Researcher: The target is a CBS domain-containing protein from Candidatus Thermoplasmatota.

Target sequence: MLVKEVMSKNPVTINFKQTVLDACKIYKENKVGCIIVTDEDRCIGLVTERDIIERTICEGRDPKTTQIFEIMSSDLKTVHALDNLEKAIEIMKQNNIKKLPVLKEESIIGIITVTDISEARPDLSKRFIDSWVKTRWSD

Starting minibinder: GPPPDPAQSQRIVKAVLALRHQLEKRGAGAAAYRALVARIRRYLERFRLTEQAERIVRYQERVVERRARELQ

Predicted complex (target, then binder):
């Protein structure tokens, strides 16, 4: 089963030149865990609500004039649309992350989440959850 | 050599995007865009970037170089 068959299409995106205030308005209107930062169709980073809090508000920066690229995270893990789900799970597990941008020829075409995988392949999700629970309990 | 520094890589990505944004905002001419291409190439020569940061910076080099040619 391929990533493209399971992923959420039409990820919520923002252009890198838009402001933090623009990102806040997107969060206000959308139930998402992150916003993908783009230059045209290319994924160049992501921004979370925590990023906005820590890197704008706590730094005393004005959301109306701060560009989103100034506070985004640009060191991303991604998967390709034609990768198998097992690869996406492995990347998520190894990096302790629950969401991956999905690329096709450098363009962002979706986002795949642990929830998406759980719904499509409960057997794979069970192995991932079991491994994650064991790691946390053995701490 | 030492592995790439993610924090430095992100600072370089952001610097390139900031410089490009400034040129676009002020309606700069071809010479300014060519100067930015030269600066981007110097960053790529001087610093070891993470894989993702390098992909972004090399993409910016192509975009800025294209813009310089369009304005000639």
């Amino acid at each position: 089963m391929l990533v493209k068959e399971v992923m959420s299409k039409n990820p919520v995106t923002i252009n890198f030149k838009q402001t933090v205030l623009d990102a806040c308005k997107i969060y206000k209107e959308n139930k998402v865990g992150c916003i993908i930062v783009t230059d045209e169709d290319r994924c160049i980073g992501l921004v979370t609500e925590r990023d906005i809090i820590e890197r704008t508000i706590c730094e005393g920066r004005d959301p109306k004039t701060t560009q989103i690229f100034e506070i985004m995270s640009s060191d991303l893990k991604t998967v390709h649309a034609l990768d198998n789900l097992e690869k996406a799970i492995e990347i998520m597990k190894q990096n302790n992350i629950k969401k991956l941008p999905v690329l096709k020829e450098e363009s962002i075409i979706g986002i795949i989440t642990v929830t998406d995988i759980s719904e499509a392949r409960p057997d794979l999700s069970k192995r991932f959850i079991d491994s994650w629970v064991k790691t946390r309990w053995s701490d | 050599g030492p592995p790439p520094d993610p924090a430095q890589s992100q600072r370089i990505v952001k610097a390139v995007l900031a410089l490009r944004h400034q040129l676009e905002k002020r309606g700069a001419g071809a010479a300014a865009y060519r100067a930015l291409v030269a600066r981007i190439r110097r960053y790529l020569e001087r610093f070891r970037l993470t894989e993702q940061a390098e992909r972004i910076v090399r993409y910016q080099e192509r975009v800025v170089e294209r813009r310089a040619r369009e304005l000639q």

Modeller: All structures and outcomes here are computed predictions, with no experimental confirmation.

Researcher: In the first trial, does R20E render the binder less effective at binding the target?

Modeller: Yes, far less effective, by prediction. Arg20, in the binder's first helix, lies against target Phe16 and forms a salt bridge with target Asp39. With glutamate there, the complex cannot be modelled reliably, plausibly because an acid would repel Asp39. The starting design remains the reference.

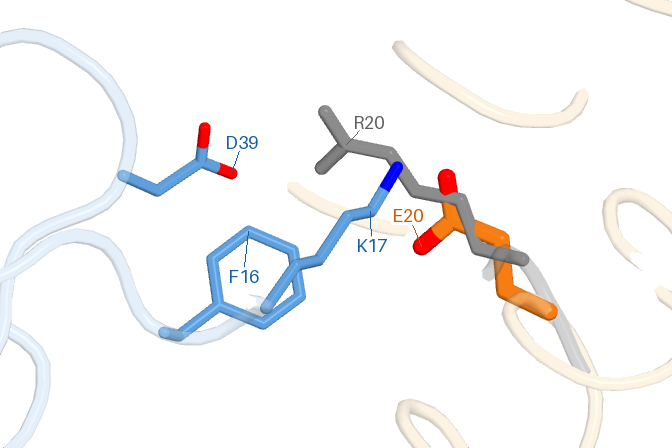
R20E near target Phe16, Lys17 and Asp39, with the old side chain gray, the new one orange and target residues blue. Dashes in these pictures mark polar contacts in a single prediction; only those that persist from model to model count as bonds in the text.

Researcher: Suppose E24Q were introduced. What would happen to binding?

Modeller: It would probably weaken sharply. Binder Glu24, further along that helix, forms a salt bridge with Lys17 in a target loop. Glutamine is similar in size but uncharged, and the variant finds no dependable placement, which suggests that the charge matters.

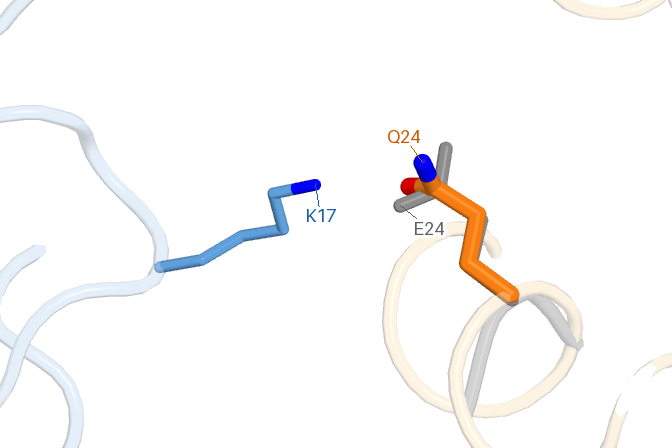
E24Q, laid onto the earlier design's pose, near target Lys17.

Researcher: Should Q10D go into the affinity-maturation round?

Modeller: It is optional, since predicted binding seems unaffected. Gln10, in the binder's first helix, hydrogen-bonds to the backbone of target Ser74. Aspartate also bonds to that serine, so one polar contact apparently stands in for another. The reference keeps Gln10.

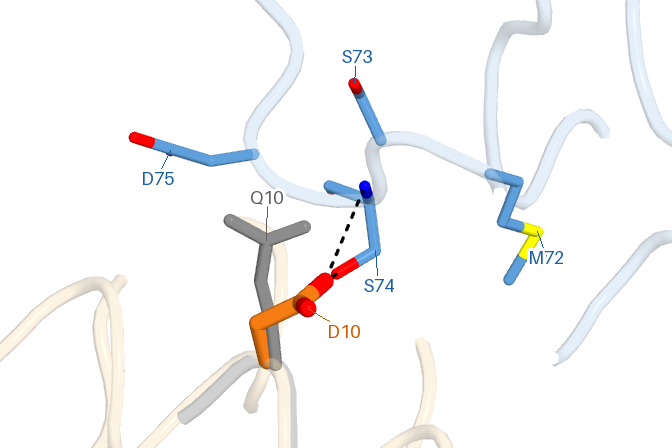
Q10D near target Met72, Ser73, Ser74 and Asp75.

Researcher: Does the E24K variant retain, exceed or fall short of the reference's binding?

Modeller: It falls short in the prediction. The salt bridge to target Lys17 gives way to positive charges side by side, again suggesting that an acid suits this spot. The contacts don't explain why lysine costs less than neutral glutamine. Glu24 stays.

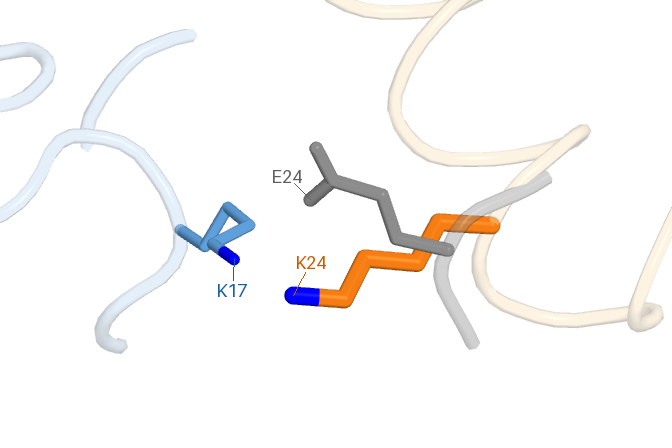
E24K near target Lys17.

Researcher: Does L17F make the binder less effective?

Modeller: Yes, it is predicted to bind less well. Binder Leu17, in the first helix, nestles into a hydrophobic patch of target Phe16, Ile44 and Phe69. Phenylalanine keeps those partners and reaches Met72. Binder Gln10 gains a bond to the Met72 backbone and binder Thr50 meets target Asp75, but binder His21 loses touch with target Lys17. The bulkier ring may shift the helix into a poorer fit, and Leu17 is kept.

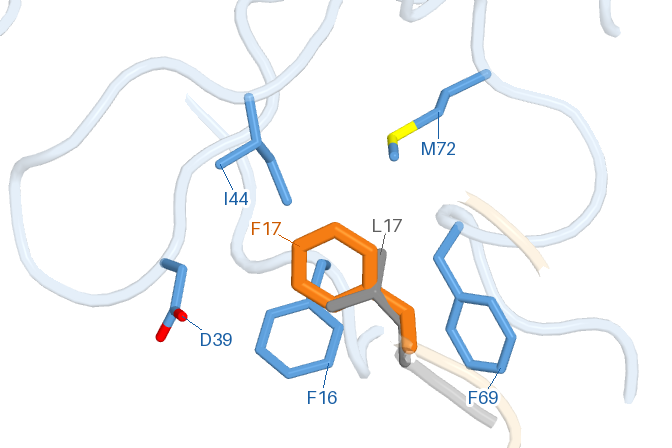
L17F near target Phe16, Asp39, Ile44, Phe69 and Met72.

Researcher: What would happen to binding with Q52N?

Modeller: Probably little change at all. Gln52, in the binder's third helix, only grazes target Cys43, Ser74 and Leu76. Asparagine is just as loosely engaged, brushing Ser74, Leu76 and Thr78. Neither amide takes a firm hold, and the reference is unchanged.

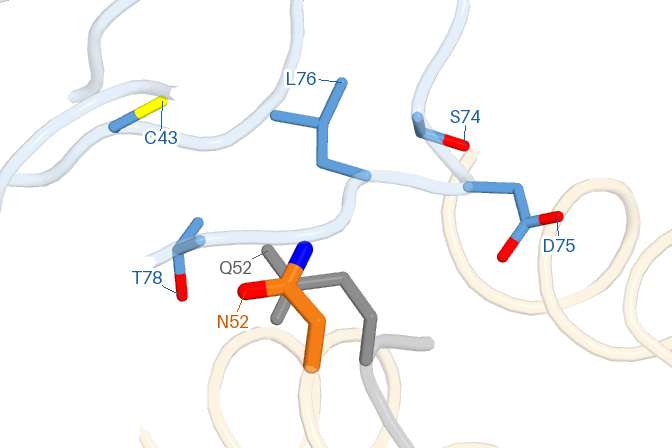
Q52N near target Cys43, Ser74, Asp75, Leu76 and Thr78.

Researcher: Should Q52S go into the maturation round?

Modeller: Yes, it seems to boost predicted binding. Where glutamine skims the target's loop, serine hydrogen-bonds to Asp75 and to the backbone of Ser74 and Leu76, while resting against Leu76. Its short side chain probably brings the hydroxyl into a space that the amides fit poorly. This variant becomes the reference.

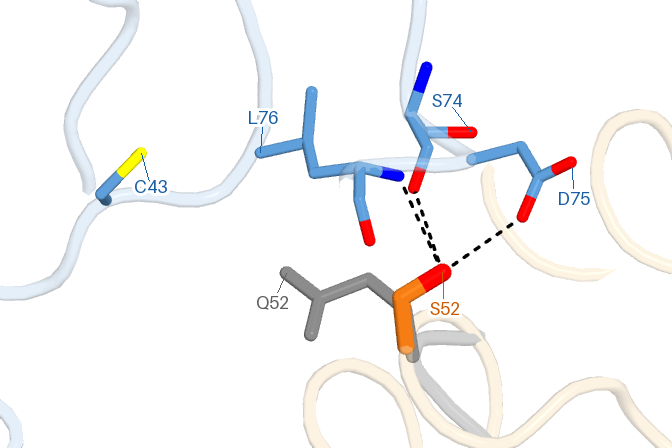
Q52S near target Cys43, Ser74, Asp75 and Leu76.

Researcher: With K14N and T50P together, does binding match, exceed or fall short of the reference?

Modeller: It is expected to fall short. Lys14, in the binder's first helix, lies along target Glu70 and hydrogen-bonds to the backbone of Glu70 and Met72. The shorter asparagine merely brushes Phe69 and Glu70. In a binder loop, proline gives up Thr50's faint contact with target Asp75. Binder Ser52 and Ile56 settle against target Asp75 and Ser74 respectively, while binder Gln10 leaves Asp75. Losing lysine's reach is a plausible cause, but the substitutions cannot be separated, and neither is kept.

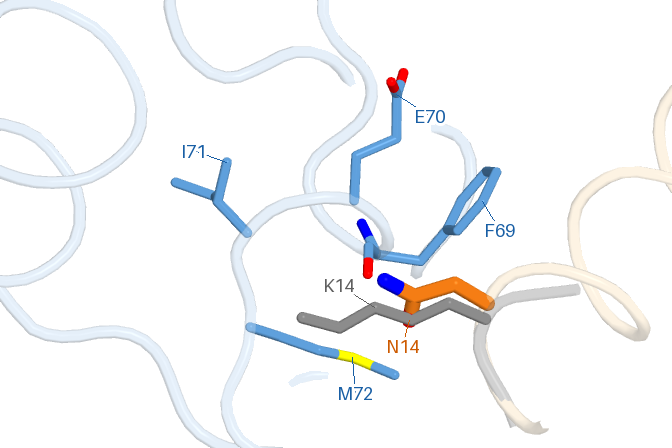
K14N near target Phe69, Glu70, Ile71 and Met72.

Researcher: Does combining A18Q with R20E make the binder less effective?

Modeller: Yes, the predicted loss is large. In the reference's first helix, Ala18 touches target Phe69 and Arg20 pairs with target Asp39. The variant yields no trustworthy arrangement on the target. R20E does similar damage alone, so this trial reveals little about Gln18.

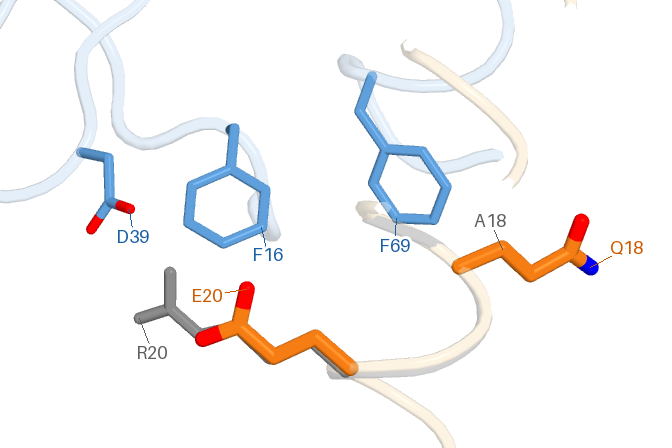
R20E and A18Q near target Phe16, Asp39 and Phe69.

Researcher: Suppose H21F were introduced. How would binding respond?

Modeller: It would likely improve. His21, in the binder's first helix, rests against target Lys17 and Phe69. Phenylalanine keeps both and extends to Gln67. A more hydrophobic ring presumably suits the aromatic Phe69 and the aliphatic stretches of the other side chains. Phe21 joins Ser52 in the reference.

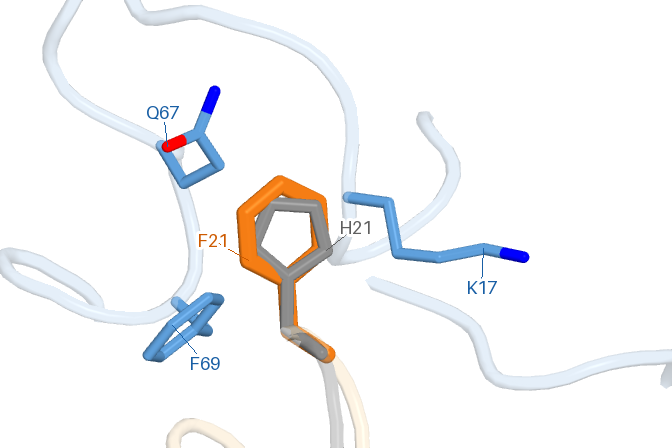
H21F near target Lys17, Gln67 and Phe69.

Researcher: Does Y33W belong in the maturation round?

Modeller: It is optional, as computed binding hardly moves. Position 33 is in the binder's second helix, where neither ring makes lasting contact with the target. Binder Arg20 comes near the like-charged target Lys17, with no evident cost. The reference keeps Tyr33.

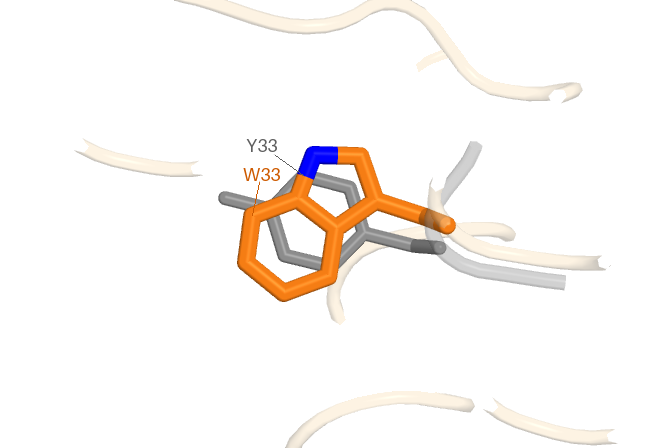
Y33W, with no target residue close enough to be drawn.

Researcher: How does a variant carrying Y43F and Y59S compare with the reference?

Modeller: It is predicted to retain about the same binding. Position 43, in the binder's second helix, stays clear of the target with either ring. Tyr59, in the third, lies against target Asp39 and Arg42 and hydrogen-bonds to Glu40 and the Asp39 backbone. Serine only skims target Arg42 and Glu106. The contacts don't explain why so much can be lost so cheaply. Neither substitution is carried forward.

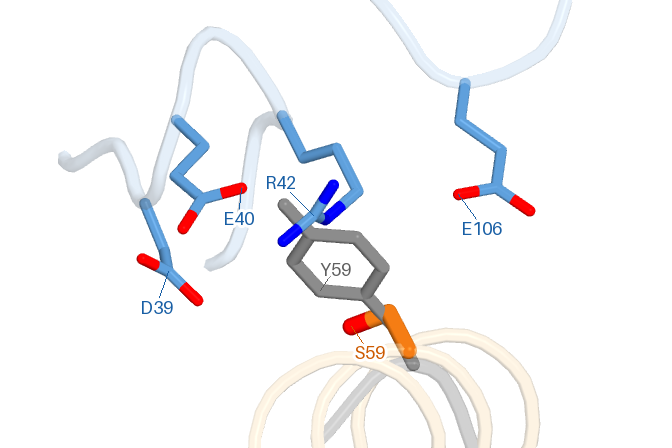
Y59S near target Asp39, Glu40, Arg42 and Glu106.

Researcher: Do A18Y and S52T together make the binder less effective?

Modeller: Yes, according to the prediction. Binder Tyr18 touches target Phe69 as alanine does, gaining no new partner. Binder Thr52 keeps its contact and backbone bond with target Leu76, but lacks serine's bonds to Ser74 and Asp75. Its extra methyl may misalign the hydroxyl, though the bulky tyrosine could also be responsible. Ala18 and Ser52 stay.

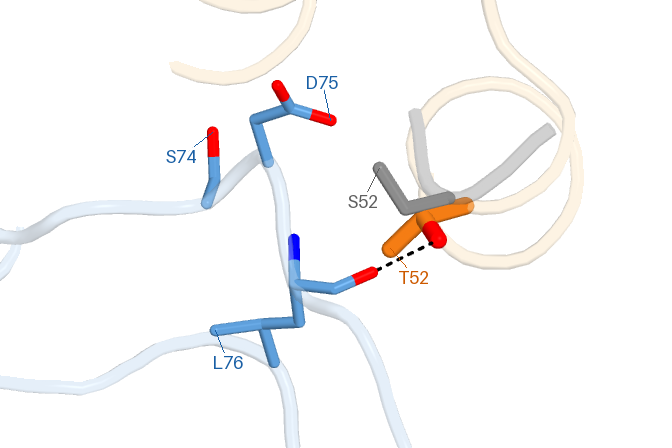
S52T near target Ser74, Asp75 and Leu76.

Researcher: What would I56K do to binding?

Modeller: It would probably weaken it greatly. Ile56, in the binder's third helix, sits against Ile44 on a target strand. Lysine still touches Ile44 and bonds to the target's Ser74 backbone, but binder Ser52 loses its hydrogen bonds to Ser74, Asp75 and Leu76. A long, charged side chain seems to suit this hydrophobic spot poorly and to unsettle its neighbor. The reference keeps Ile56.

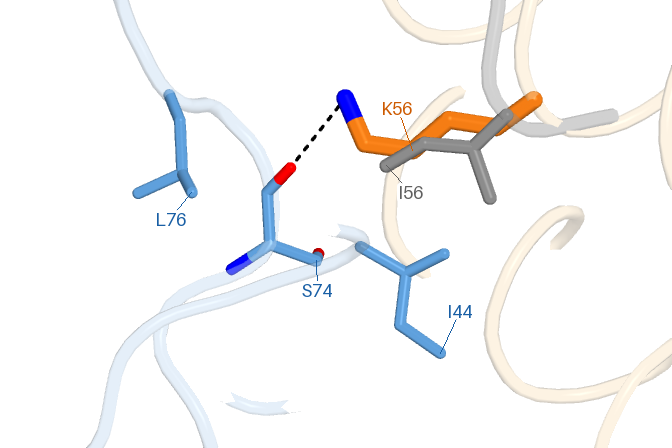
I56K near target Ile44, Ser74 and Leu76.

Researcher: Should A53P and Y59H go into the maturation round together?

Modeller: Yes, the pair seems to strengthen predicted binding. In the binder's third helix, Ala53 has no stable contact, whereas proline lies against target Ser74 and Asp75. His59 keeps tyrosine's contacts with target Asp39 and Arg42, including the backbone bond, and trades the bond to Glu40 for another to Asp39.

Binder Gln10 and Val13 also settle against target Ser74, and binder Thr50 bonds to Asp75. In exchange, binder Lys14 loses its bond to target Met72, and binder Ser52 its bonds to Asp75 and Leu76. Proline may seat the helix snugly on the loop, and histidine may suit the aspartate, but neither can take sole credit. Both enter the reference.

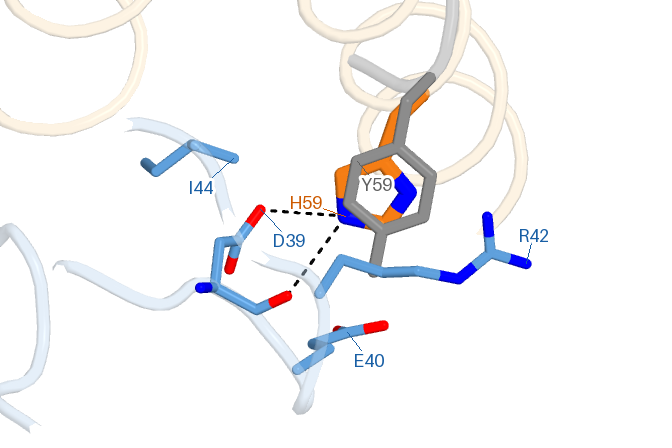
Y59H near target Asp39, Glu40, Arg42 and Ile44.

Researcher: Does a variant with R20Q and H59F retain, exceed or fall short of the reference's binding?

Modeller: It falls far short in the prediction. Binder Arg20 and His59 both engage target Asp39. Glutamine cannot form the salt bridge, phenylalanine's ring cannot supply histidine's hydrogen bonds, and no reliable complex emerges. Since serine is tolerated at 59 in an earlier variant, losing the arginine is the likelier cause, though this trial cannot settle that. Neither is kept.

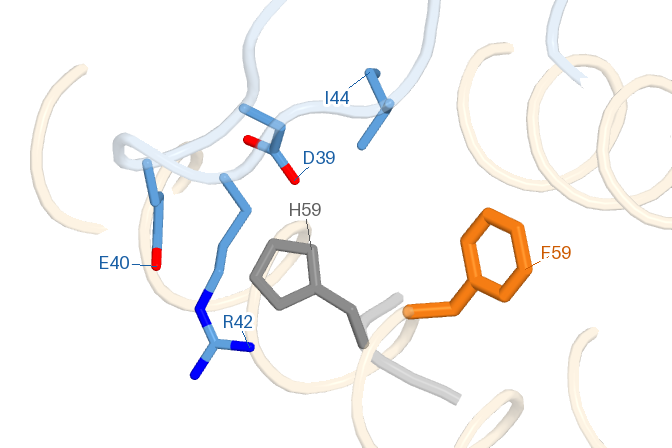
H59F, laid onto the earlier design's pose, near target Asp39, Glu40, Arg42 and Ile44.

Researcher: Which design is best overall?

Modeller: The one carrying H21F, Q52S, A53P and Y59H. It has a confidently modelled interface and is predicted to bind far better than the start.

Final sequence: GPPPDPAQSQRIVKAVLALRFQLEKRGAGAAAYRALVARIRRYLERFRLTESPERIVRHQERVVERRARELQ

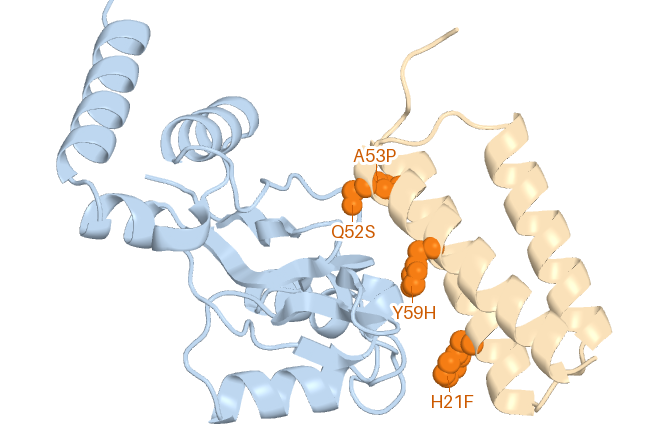
The whole final complex, with the target pale blue, the binder pale orange and side chains that differ from the start as orange spheres.

Researcher: What does this target want from a binder?

Modeller: The predictions favor a hydrophobic center flanked by complementary charges. Binder Leu17 and Ile56 cover the target's patch of Phe16, Ile44 and Phe69, with Phe21 extending over Phe69 and Lys17. Binder Arg20 pairs with target Asp39, and binder Glu24 with target Lys17.

Along the target's loop from Ser74 to Leu76, they favor a small hydroxyl at binder position 52. Pro53 beside that loop and His59 at target Asp39 are supported only as a pair, and the evidence for a long Lys14 reaching target Glu70 also comes from a combined trial. Binder positions 10, 33 and 43 tolerate the substitutions tried.

The predictions argue against reversing the charge at binder position 20, giving up the acid at 24, putting an aromatic ring at 17 or placing lysine at 56. Extra contacts alone are a poor guide, since a side chain that gains a partner can cost its neighbors theirs.